# Design review: an antibody Fv against reactive intermediate/imine deaminase

Target, reactive intermediate/imine deaminase: MNSKKKIDTGGAVMGPYSPGISVKDHIWLSGQIDISQDGIEEQTKGTLTKIDGLLEAAGSSREDLVKVTVLMTDIGFYSTINEVYSEWLGDAMPPARAAYAVRDLPAGALVEIVCEAFRGSGVNES

Starting Fv, numbered sequentially along each chain: VH: QVQLQESGPGLVKPSETLSLTCTVSGFSVSDNNLHWVRQAPGKGLEWLGVIFRTGSTKYNTPFTSRLTISVDTSKNQFSLKLSSVTAADTAVYYCARGLGNNKAHWGQGTLVTVSS VL: EIVLTQSPDFQSVTPKEKVTITCRASQSVFSRLHWYQQKPDQSPKLLIKHASTLESGIPSRFSGSGSGTDFTLTINSLEAEDAATYYCQQSNTYPYTFGQGTKLEIK

A model of the two together, with the target as the first chain:
């Protein structure tokens, strides 16, 4: 029962990777970006919406996130990203998180968000 | 044990400010997003707003000019102020946490009547 | 704003019957839809979280299903104590919103 299962919502990929992989209840999502939006606020919102879609396809939800890594091309984006992220996360227990700036992201994206989840972990919170 | 308790005046005059405090135990106001909801007599539930763990707030659209939600971490309390009240603001007011996660907890509610 | 429309507004039901209440969202809320029970003069009580997860301490006769825009609360064998008003609530998008409520009475 340790088979890898591909998580896919039909989006385009730009290289040799799966949009997500699950093994049992462990979920790893490839980094998501949304270059269809202008500006950091809208790219962050669009990126998080894509993450919601992948989590749902994996039988999971943002409540099940255990680790989030936020990559940005300018540390000056941090406060805007954090505000959008915090509202999106809502009342869920915040996952472990890293956030840092990088020189460039794929396709000229301003933000990329990488997620890991454990299916069902958010609904079993004490 | 998680508990939330609303307190404040039960009667408020029109045009004045409605002010309520929620005292909590069993969790920290600084670690939770905290909500206010109201219910007019015989009517449904209406979400008023939230104060996030970060201190920022989000208010339901009709209330953006009149509503303030704030937190007092030293007393483990959070509060609601609604200015310029009318009879339409007569309702049971609830404080709550966790309306978007697995463990929603509500106070018992307090009736506030707006009348001369 | 996401509008939640419940159906029916009111239902008078016989004990032991199966009761179904629906909630339709004006746009997708994924599975971020919760069900509450409210008895007279009481605060709302969480029954079902995230569309289908039964809250601890809630009788197994309650169940929830659905995702996206269409959701259902089911009471499989109604008991007298289930007379109450039921609300759906979404937590996908601010402002959080509630359905208008469904009042169940016992015949």
């Amino acid at each position: 029962m340790n088979s890898k299962k591909k998580i896919d919502t039909g989006g385009a990929v730009m290289g040799p990777y799966s949009p997500g992989i699950s093994v049992k209840d462990h979920i790893w999502l490839s980094g998501q970006i949304d270059i269809s939006q202008d500006g950091i606020e809208e790219q962050t919102k669009g990126t998080l919406t894509k993450i919601d879609g992948l989590l749902e396809a994996a039988g999971s939800s943002r409540e099940d996130l255990v680790k989030v890594t936020v990559l940005m091309t300018d540390i000056g984006f941090y406060s805007t990203i954090n505000e959008v992220y915090s509202e999106w996360l809502g009342d869920a227990m915040p996952p472990a998180r890293a956030a840092y700036a990088v020189r460039d992201l794929p396709a000229g994206a301003l933000v990329e968000i990488v997620c890991e989840a454990f299916r069902g972990s958010g609904v079993n919170e004490s | 044990q998680v508990q939330l308790q609303e307190s404040g005046p039960g009667l408020v005059k029109p045009s004045e400010t409605l002010s309520l405090t929620c005292t909590v135990s069993g969790f920290s106001v600084s670690d939770n997003n905290l909500h206010w909801v109201r219910q007019a007599p015989g009517k449904g539930l209406e979400w008023l707003g939230v104060i996030f763990r970060t201190g920022s707030t989000k208010y339901n659209t009709p209330f953006t000019s009149r509503l303030t939600i704030s937190v007092d971490t030293s007393k483990n309390q959070f509060s609601l102020k609604l200015s310029s009240v009318t009879a339409a603001d007569t309702a049971v007011y609830y404080c709550a946490r966790g309306l978007g996660n697995n463990k929603a907890h509500w106070g018992q509610g307090t009736l506030v009547t707006v009348s001369s | 704003e996401i509008v939640l429309t419940q159906s029916p507004d009111f239902q008078s039901v016989t004990p032991k019957e199966k009761v179904t209440i629906t909630c339709r969202a004006s746009q997708s809320v994924f599975s971020r839809l919760h069900w509450y029970q409210q008895k007279p003069d009481q605060s709302p009580k969480l029954l079902i979280k995230h569309a289908s997860t039964l809250e601890s301490g809630i009788p197994s006769r309650f169940s929830g299903s659905g995702s996206g825009t269409d959701f259902t609360l089911t009471i499989n064998s109604l008991e007298a104590e289930d007379a109450a008003t039921y609300y759906c609530q979404q937590s996908n998008t601010y402002p959080y919103t509630f359905g208008q409520g469904t009042k169940l009475e016992i015949k």

All complexes were modelled, and their binding outcomes were predicted rather than measured.

## Step 1: heavy Phe52Gln and heavy Lys103Arg

Heavy Phe52 in CDR-H2 had rested against target Glu87, and heavy Lys103 in CDR-H3 against target Glu125. With these mutations, predicted binding improved greatly, and the variant became the parent sequence. Gln52 hydrogen-bonded to target Ser86, while Arg103 added a salt bridge to Glu125. Either new polar pairing could have supplied the gain.

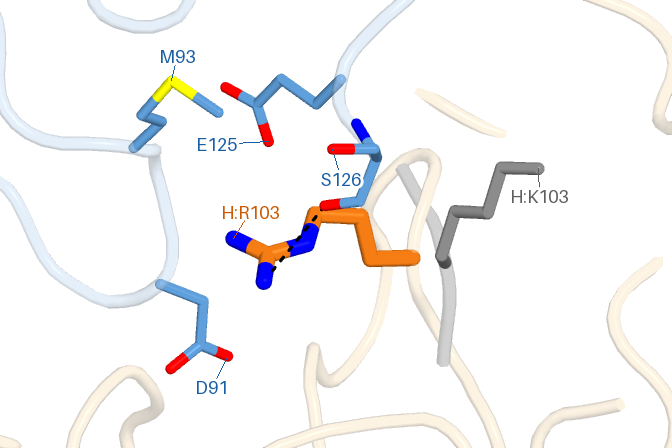
Heavy Lys103Arg near target Glu125 and Ser126, with the old side chain gray, the new one orange and the target blue. In every panel, a dashed line is a polar contact in that particular model; the text goes by what most predictions agree on, which may be fewer bonds.

## Step 2: heavy Arg53Lys and light Tyr96Leu

Heavy Arg53 in CDR-H2 had hydrogen-bonded to the target backbone at Gly90 and Ala92 and leaned on Pro94. Light Tyr96 in CDR-L3 had grazed target Gly90 and Asp91. Of the two designs, the parent sequence was by far the better predicted binder. The variant could not be placed reliably. Lysine may have lacked arginine's ability to bridge several carbonyls, though losing the tyrosine could also have mattered.

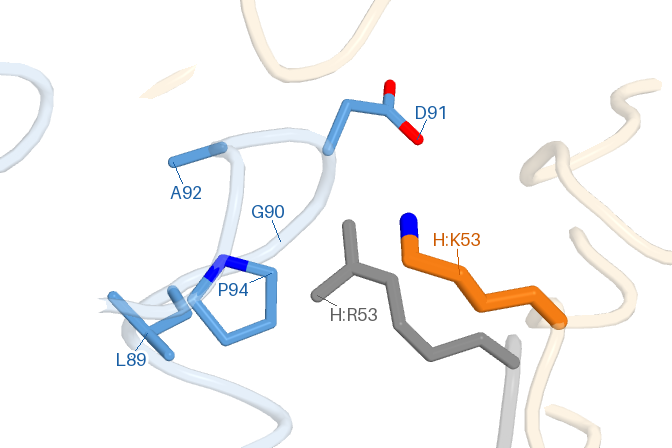
Heavy Arg53Lys near target Gly90, Ala92 and Pro94.

## Step 3: heavy Asn33Phe and heavy Arg103Thr

Heavy Asn33 in CDR-H1 had hydrogen-bonded to the backbone of target Gly90, and heavy Arg103 had paired with target Glu125. The variant was predicted to bind far more loosely and was dropped. Its binding geometry was uncertain, but phenylalanine could not supply that hydrogen bond, nor threonine the charge.

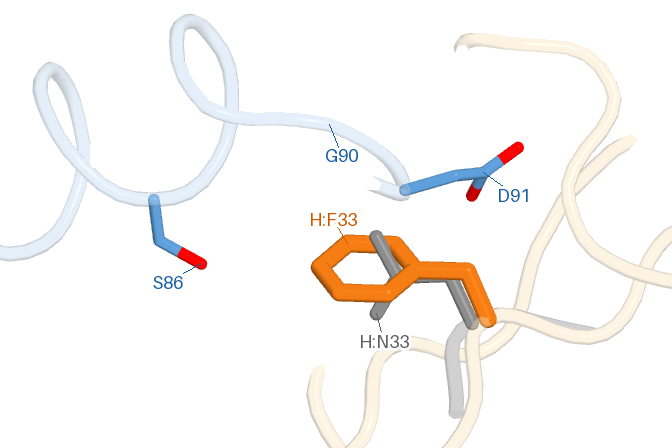
Heavy Asn33Phe, overlaid on the parent pose, near target Gly90 and Asp91.

## Step 4: heavy Arg103Leu and light Ser31Asn

Heavy Arg103 had formed the salt bridge to target Glu125, and light Ser31 in CDR-L1 a hydrogen bond to target Glu56. In predicted binding, the pair was a large setback and was discarded. No dependable complex emerged, so the lost charge was only one possible cause.

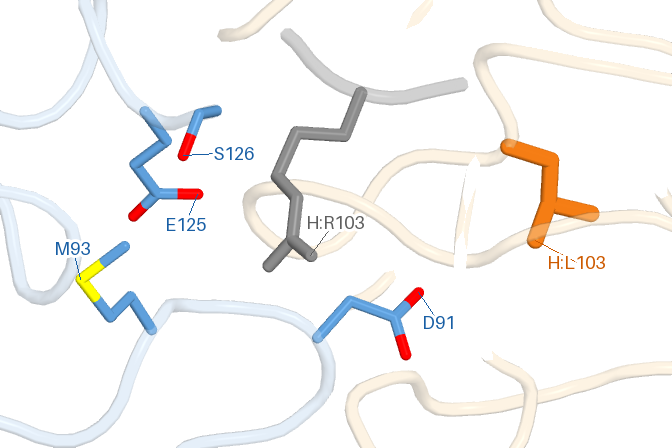
Heavy Arg103Leu, overlaid on the parent pose, near target Met93 and Glu125.

## Step 5: heavy Gln52Thr and heavy Arg103His

Heavy Gln52 had hydrogen-bonded to target Ser86, while heavy Arg103 held target Glu125. With these mutations, the modelled hold loosened sharply, and the parent sequence stood. Thr52 made no lasting contact, and His103 only brushed target Asn124 and Glu125. Both shorter side chains probably fell short of their partners.

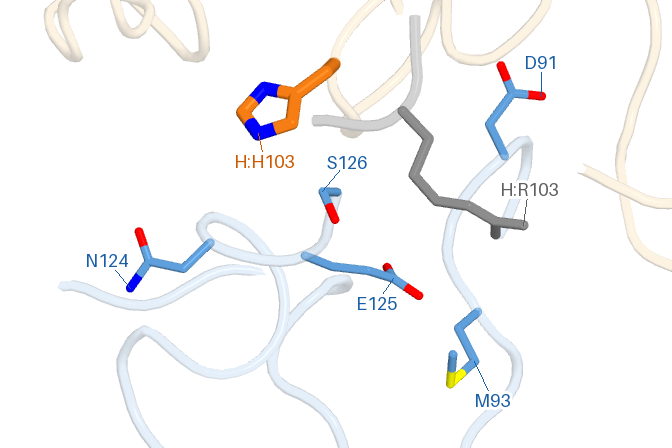
Heavy Arg103His near target Asn124 and Glu125.

## Step 6: heavy Asn33Tyr and heavy Arg103Gln

Heavy Asn33 had bonded to the backbone of target Gly90, and heavy Arg103 to target Glu125. The variant's predicted affinity trailed far behind that of the parent sequence, which was retained. The model gave no trustworthy arrangement. A ring at heavy 33 may have crowded the target loop, and neutral glutamine could not form a salt bridge.

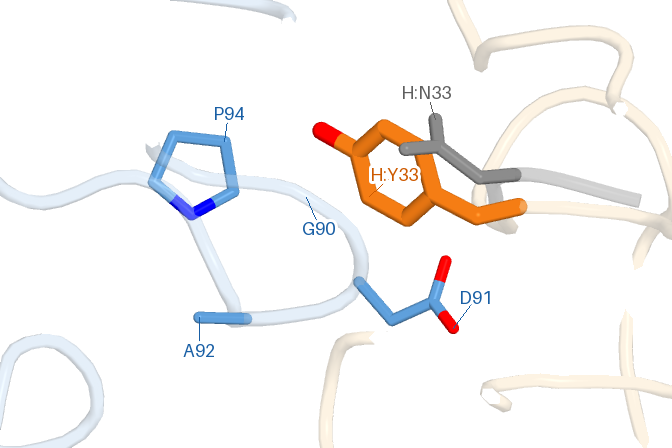
Heavy Asn33Tyr, overlaid on the parent pose, near target Gly90 and Asp91.

## Step 7: heavy Gly98Arg and light His50Lys

Heavy Gly98 in CDR-H3 had skimmed target Asp91, and light His50 in CDR-L2 had packed against and hydrogen-bonded to target Glu63. Predicted binding was essentially unaffected, and neither mutation was kept. Arg98 bonded to the backbone of target Ser126, but Lys50 had no stable partner and heavy Arg53 lost its bond to target Gly90. Gains and losses may have cancelled.

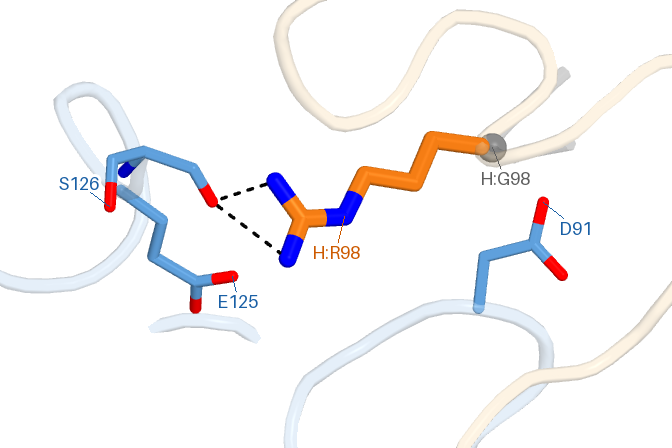
Heavy Gly98Arg near target Asp91 and Ser126.

## Step 8: heavy His35Tyr and light Tyr94Arg

Heavy His35 in CDR-H1 had hydrogen-bonded to target Asp91, and light Tyr94 in CDR-L3 had lain against target Glu87. Of the two designs, the parent sequence was the better predicted binder and stayed. Both new residues kept those partners, but Arg94 formed no salt bridge. Heavy Gln52 lost a bond to target Ser86 and heavy Lys58 its packing against Glu87, suggesting that neighbouring contacts were disturbed.

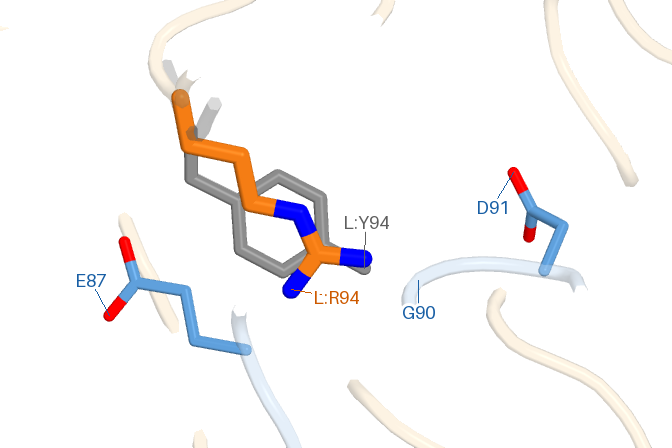
Light Tyr94Arg near target Glu87 and Gly90.

## Step 9: heavy Leu99Gly and light Asn92His

Heavy Leu99 in CDR-H3 had bonded through its backbone to target Asp91, and light Asn92 in CDR-L3 through both backbone and side chain to target Arg62. The variant was predicted to bind more tightly and became the parent sequence. His92 kept both bonds, while Gly99 touched the target only lightly. Heavy Asn101 gained bonds to the target backbone at Glu63 and Met93, although heavy Arg53 lost those at Gly90 and Ala92. Glycine may have let CDR-H3 resettle, but its contribution was not isolated.

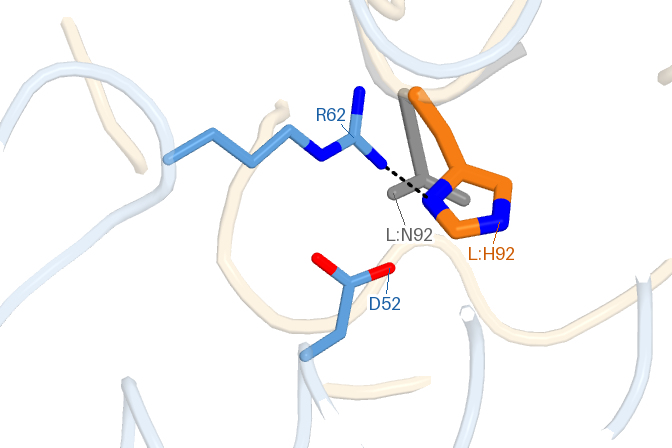
Light Asn92His near target Asp52 and Arg62.

## Step 10: heavy Asn33Thr and light Thr53Asn

Heavy Asn33 had hydrogen-bonded to target Asp91 and the Gly90 backbone, whereas light Thr53 in CDR-L2 had no regular contact. In predicted binding, the pair was an improvement and entered the parent sequence. Thr33 kept the bond and packing at Asp91, light Asn53 stayed unengaged, and heavy Arg53 regained target Ala92. A compact polar residue seemed to suit heavy 33, though an indirect effect of the light mutation remained possible.

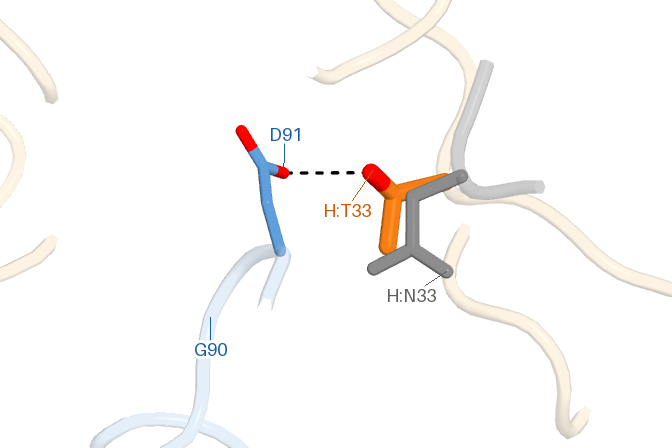
Heavy Asn33Thr near target Gly90 and Asp91.

## Step 11: heavy Thr33Asn and heavy Asn101Asp

Heavy Thr33 had engaged target Asp91. Heavy Asn101 in CDR-H3 had hydrogen-bonded to the target backbone at Glu63, Met93, Gly122 and Asn124. With these mutations, the computed hold loosened greatly, and both were dropped. Asn33 bonded to target Gly90 and Asp91, but Asp101 lost the whole network and sat near the like-charged Glu63. Replacing a hydrogen-bond donor with a carboxylate was the likelier source of harm.

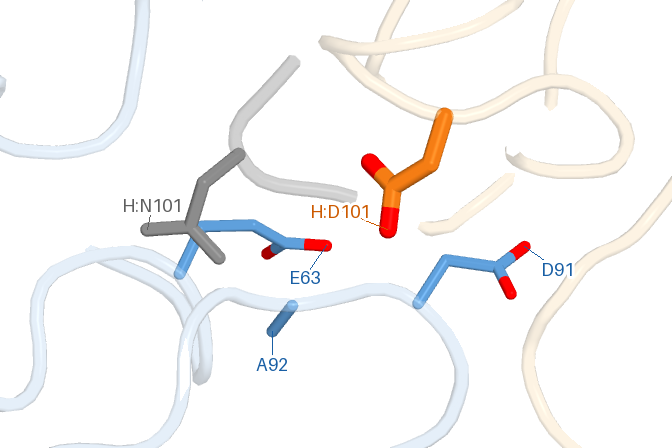
Heavy Asn101Asp near target Glu63 and Asp91, with the earlier binder overlaid on the new pose.

## Step 12: light Ser31Thr and light Tyr94Pro

Light Ser31 had hydrogen-bonded to target Glu56 through backbone and side chain, and light Tyr94 had covered target Glu87 and Gly90. The variant's expected affinity fell far below that of the parent sequence, which stood. Thr31 merely pressed against Glu56, Pro94 kept only Glu87, and heavy Gln52 released target Ser86. The added methyl group or proline's rigid backbone may have shifted the fit.

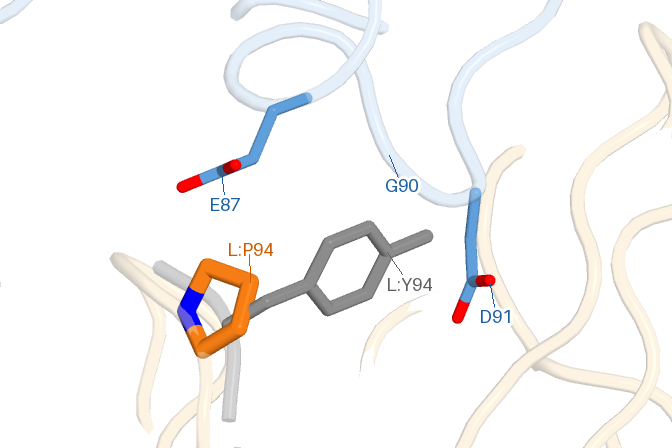
Light Tyr94Pro near target Glu87 and Gly90.

## Step 13: heavy Asn102Leu and light Ser31Asn

Heavy Asn102 in CDR-H3 had hydrogen-bonded to target Asn124, and light Ser31 to target Glu56. Predicted binding suffered, and the pair was set aside. Leu102 found no steady partner. Asn31 kept its backbone bond to Glu56 and reached the backbone of target Ser60, but lost the side-chain bond to Glu56. The new contact apparently did not repay the polar losses.

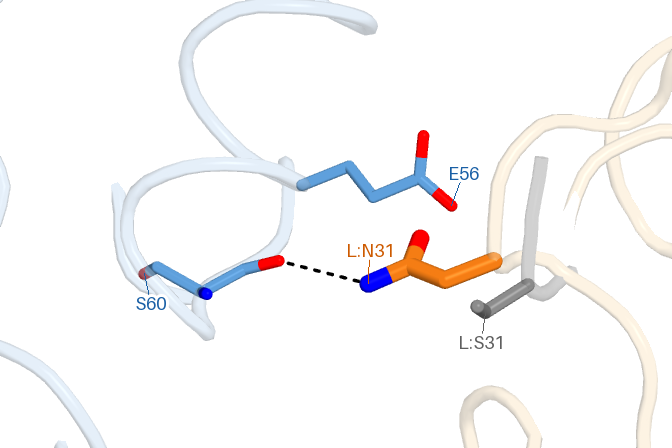
Light Ser31Asn near target Glu56 and Ser60.

## Step 14: heavy Asn102Thr and light Arg32Gln

Heavy Asn102 had bonded to target Asn124. Light Arg32 in CDR-L1 had formed a salt bridge with target Glu63 while lying against the like-charged Arg62. Of the two designs, the parent sequence remained much the better predicted binder. Gln32 offered Glu63 only a hydrogen bond, and Thr102 lost Asn124. Any relief of repulsion was probably outweighed by these losses.

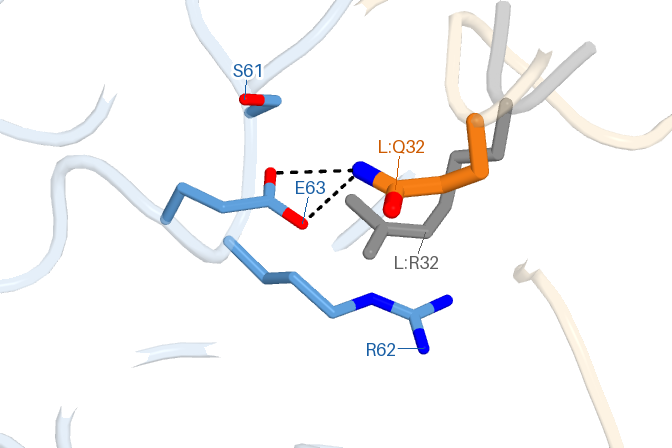
Light Arg32Gln near target Arg62 and Glu63.

## Step 15: heavy Asn101His and light Phe30Val

Heavy Asn101 had linked target Glu63, Met93, Gly122 and Asn124. Light Phe30 in CDR-L1 had spanned the target helix at Thr49, Asp52, Gly53 and Glu56. The variant was predicted to be far looser and was rejected. His101 bonded to the target backbone at Ser121 and Asn124 but left Glu63 and Gly122, and Val30 reached only Glu56. Both the altered network and the smaller packing surface plausibly contributed.

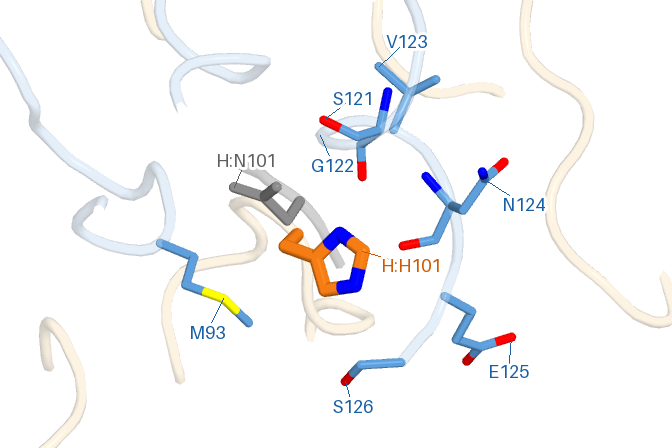
Heavy Asn101His near target Met93, Ser121 and Asn124.

## Step 16: heavy Gly100Tyr and light His92Leu

Heavy Gly100 in CDR-H3 had lightly contacted target Glu63, Asp91, Ala92 and Gly122, and light His92 had hydrogen-bonded to target Arg62. In predicted binding, the pair lost ground and was not kept. Tyr100 packed against target Val123, but heavy Asn101 lost Glu63, perhaps displaced by the ring. Leu92, lacking a polar side chain, retained only the backbone bond to Arg62.

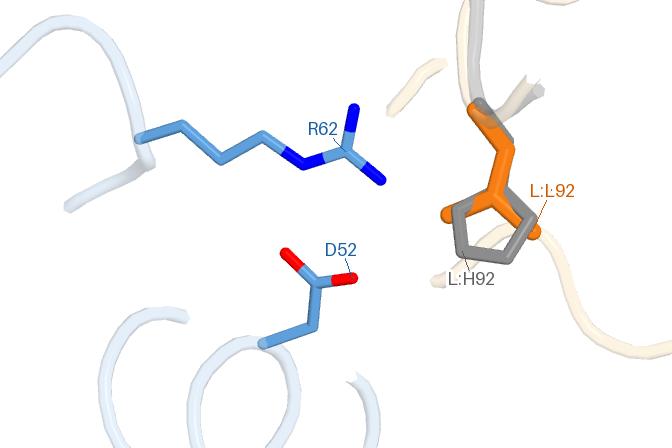
Light His92Leu near target Asp52 and Arg62.

## Step 17: heavy Arg103Asn and light Phe30Leu

Heavy Arg103 by then only grazed target Ser126, while light Phe30 lay along the target helix from Thr49 to Glu56. With these mutations, the modelled hold weakened greatly, and the parent sequence stood. Asn103 had no persistent contact, Leu30 touched only target Asp52, and heavy Asn101 lost its bonds to target Glu63 and Met93. Leucine probably covered too little of the helix, and the heavy mutation may have unsettled CDR-H3.

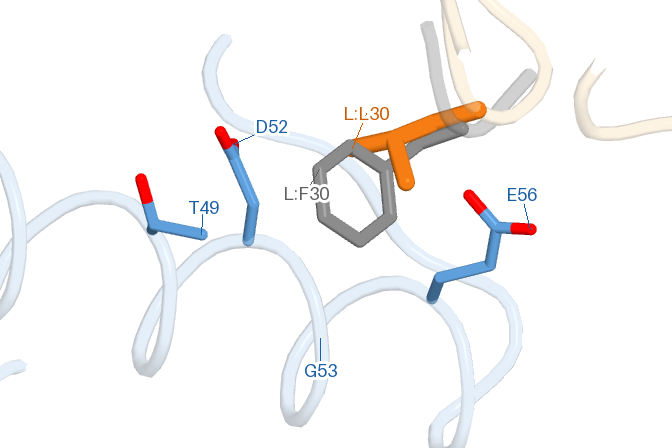
Light Phe30Leu near target Thr49, Asp52, Gly53 and Glu56.

## The final design and what the predictions favored

The best design came from step 10: VH: QVQLQESGPGLVKPSETLSLTCTVSGFSVSDNTLHWVRQAPGKGLEWLGVIQRTGSTKYNTPFTSRLTISVDTSKNQFSLKLSSVTAADTAVYYCARGGGNNRAHWGQGTLVTVSS VL: EIVLTQSPDFQSVTPKEKVTITCRASQSVFSRLHWYQQKPDQSPKLLIKHASNLESGIPSRFSGSGSGTDFTLTINSLEAEDAATYYCQQSHTYPYTFGQGTKLEIK

It carried heavy Asn33Thr, Phe52Gln, Leu99Gly and Lys103Arg with light Thr53Asn and Asn92His. It was predicted to bind far better than the starting Fv, with a confidently modelled interface.

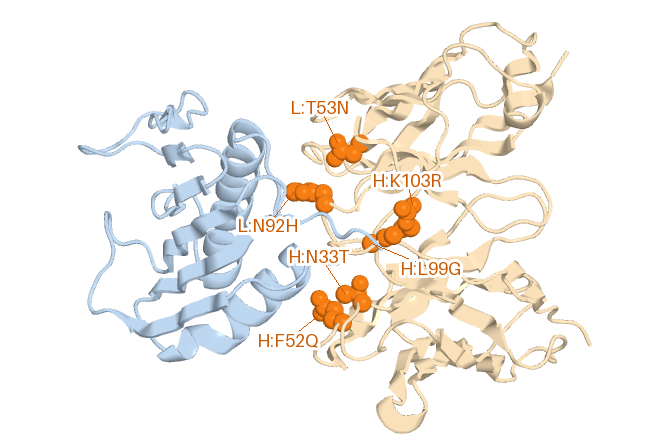
The final complex, with the target pale blue, the binder pale orange and side chains differing from the start as orange spheres.

Because mutations came in pairs, preferences at single positions remained inferences. On the heavy chain, the predictions favored polar contacts with the target's loops: Thr33 and His35 at target Asp91, Arg53 along the adjoining backbone, and a neutral amide at 101 linking target Glu63, Met93 and Gly122. They also favored glycines at heavy 99 and 100, Asn102 toward target Asn124, and the long Gln52 and Lys58 toward target Ser86 and Glu87. Every variant that replaced heavy Arg103 was predicted to bind far worse, although its slight final contact did not explain why.

On the light chain, the predictions favored aromatic packing from Phe30 and Tyr94, a small hydroxyl at 31 for target Glu56, a positive charge at 32 for target Glu63, and a hydrogen-bonding side chain at 92 for target Arg62. They disfavored variants with aromatic rings at heavy 33, an acid at heavy 101, smaller aliphatic residues at light 30, or leucine in place of a polar contact.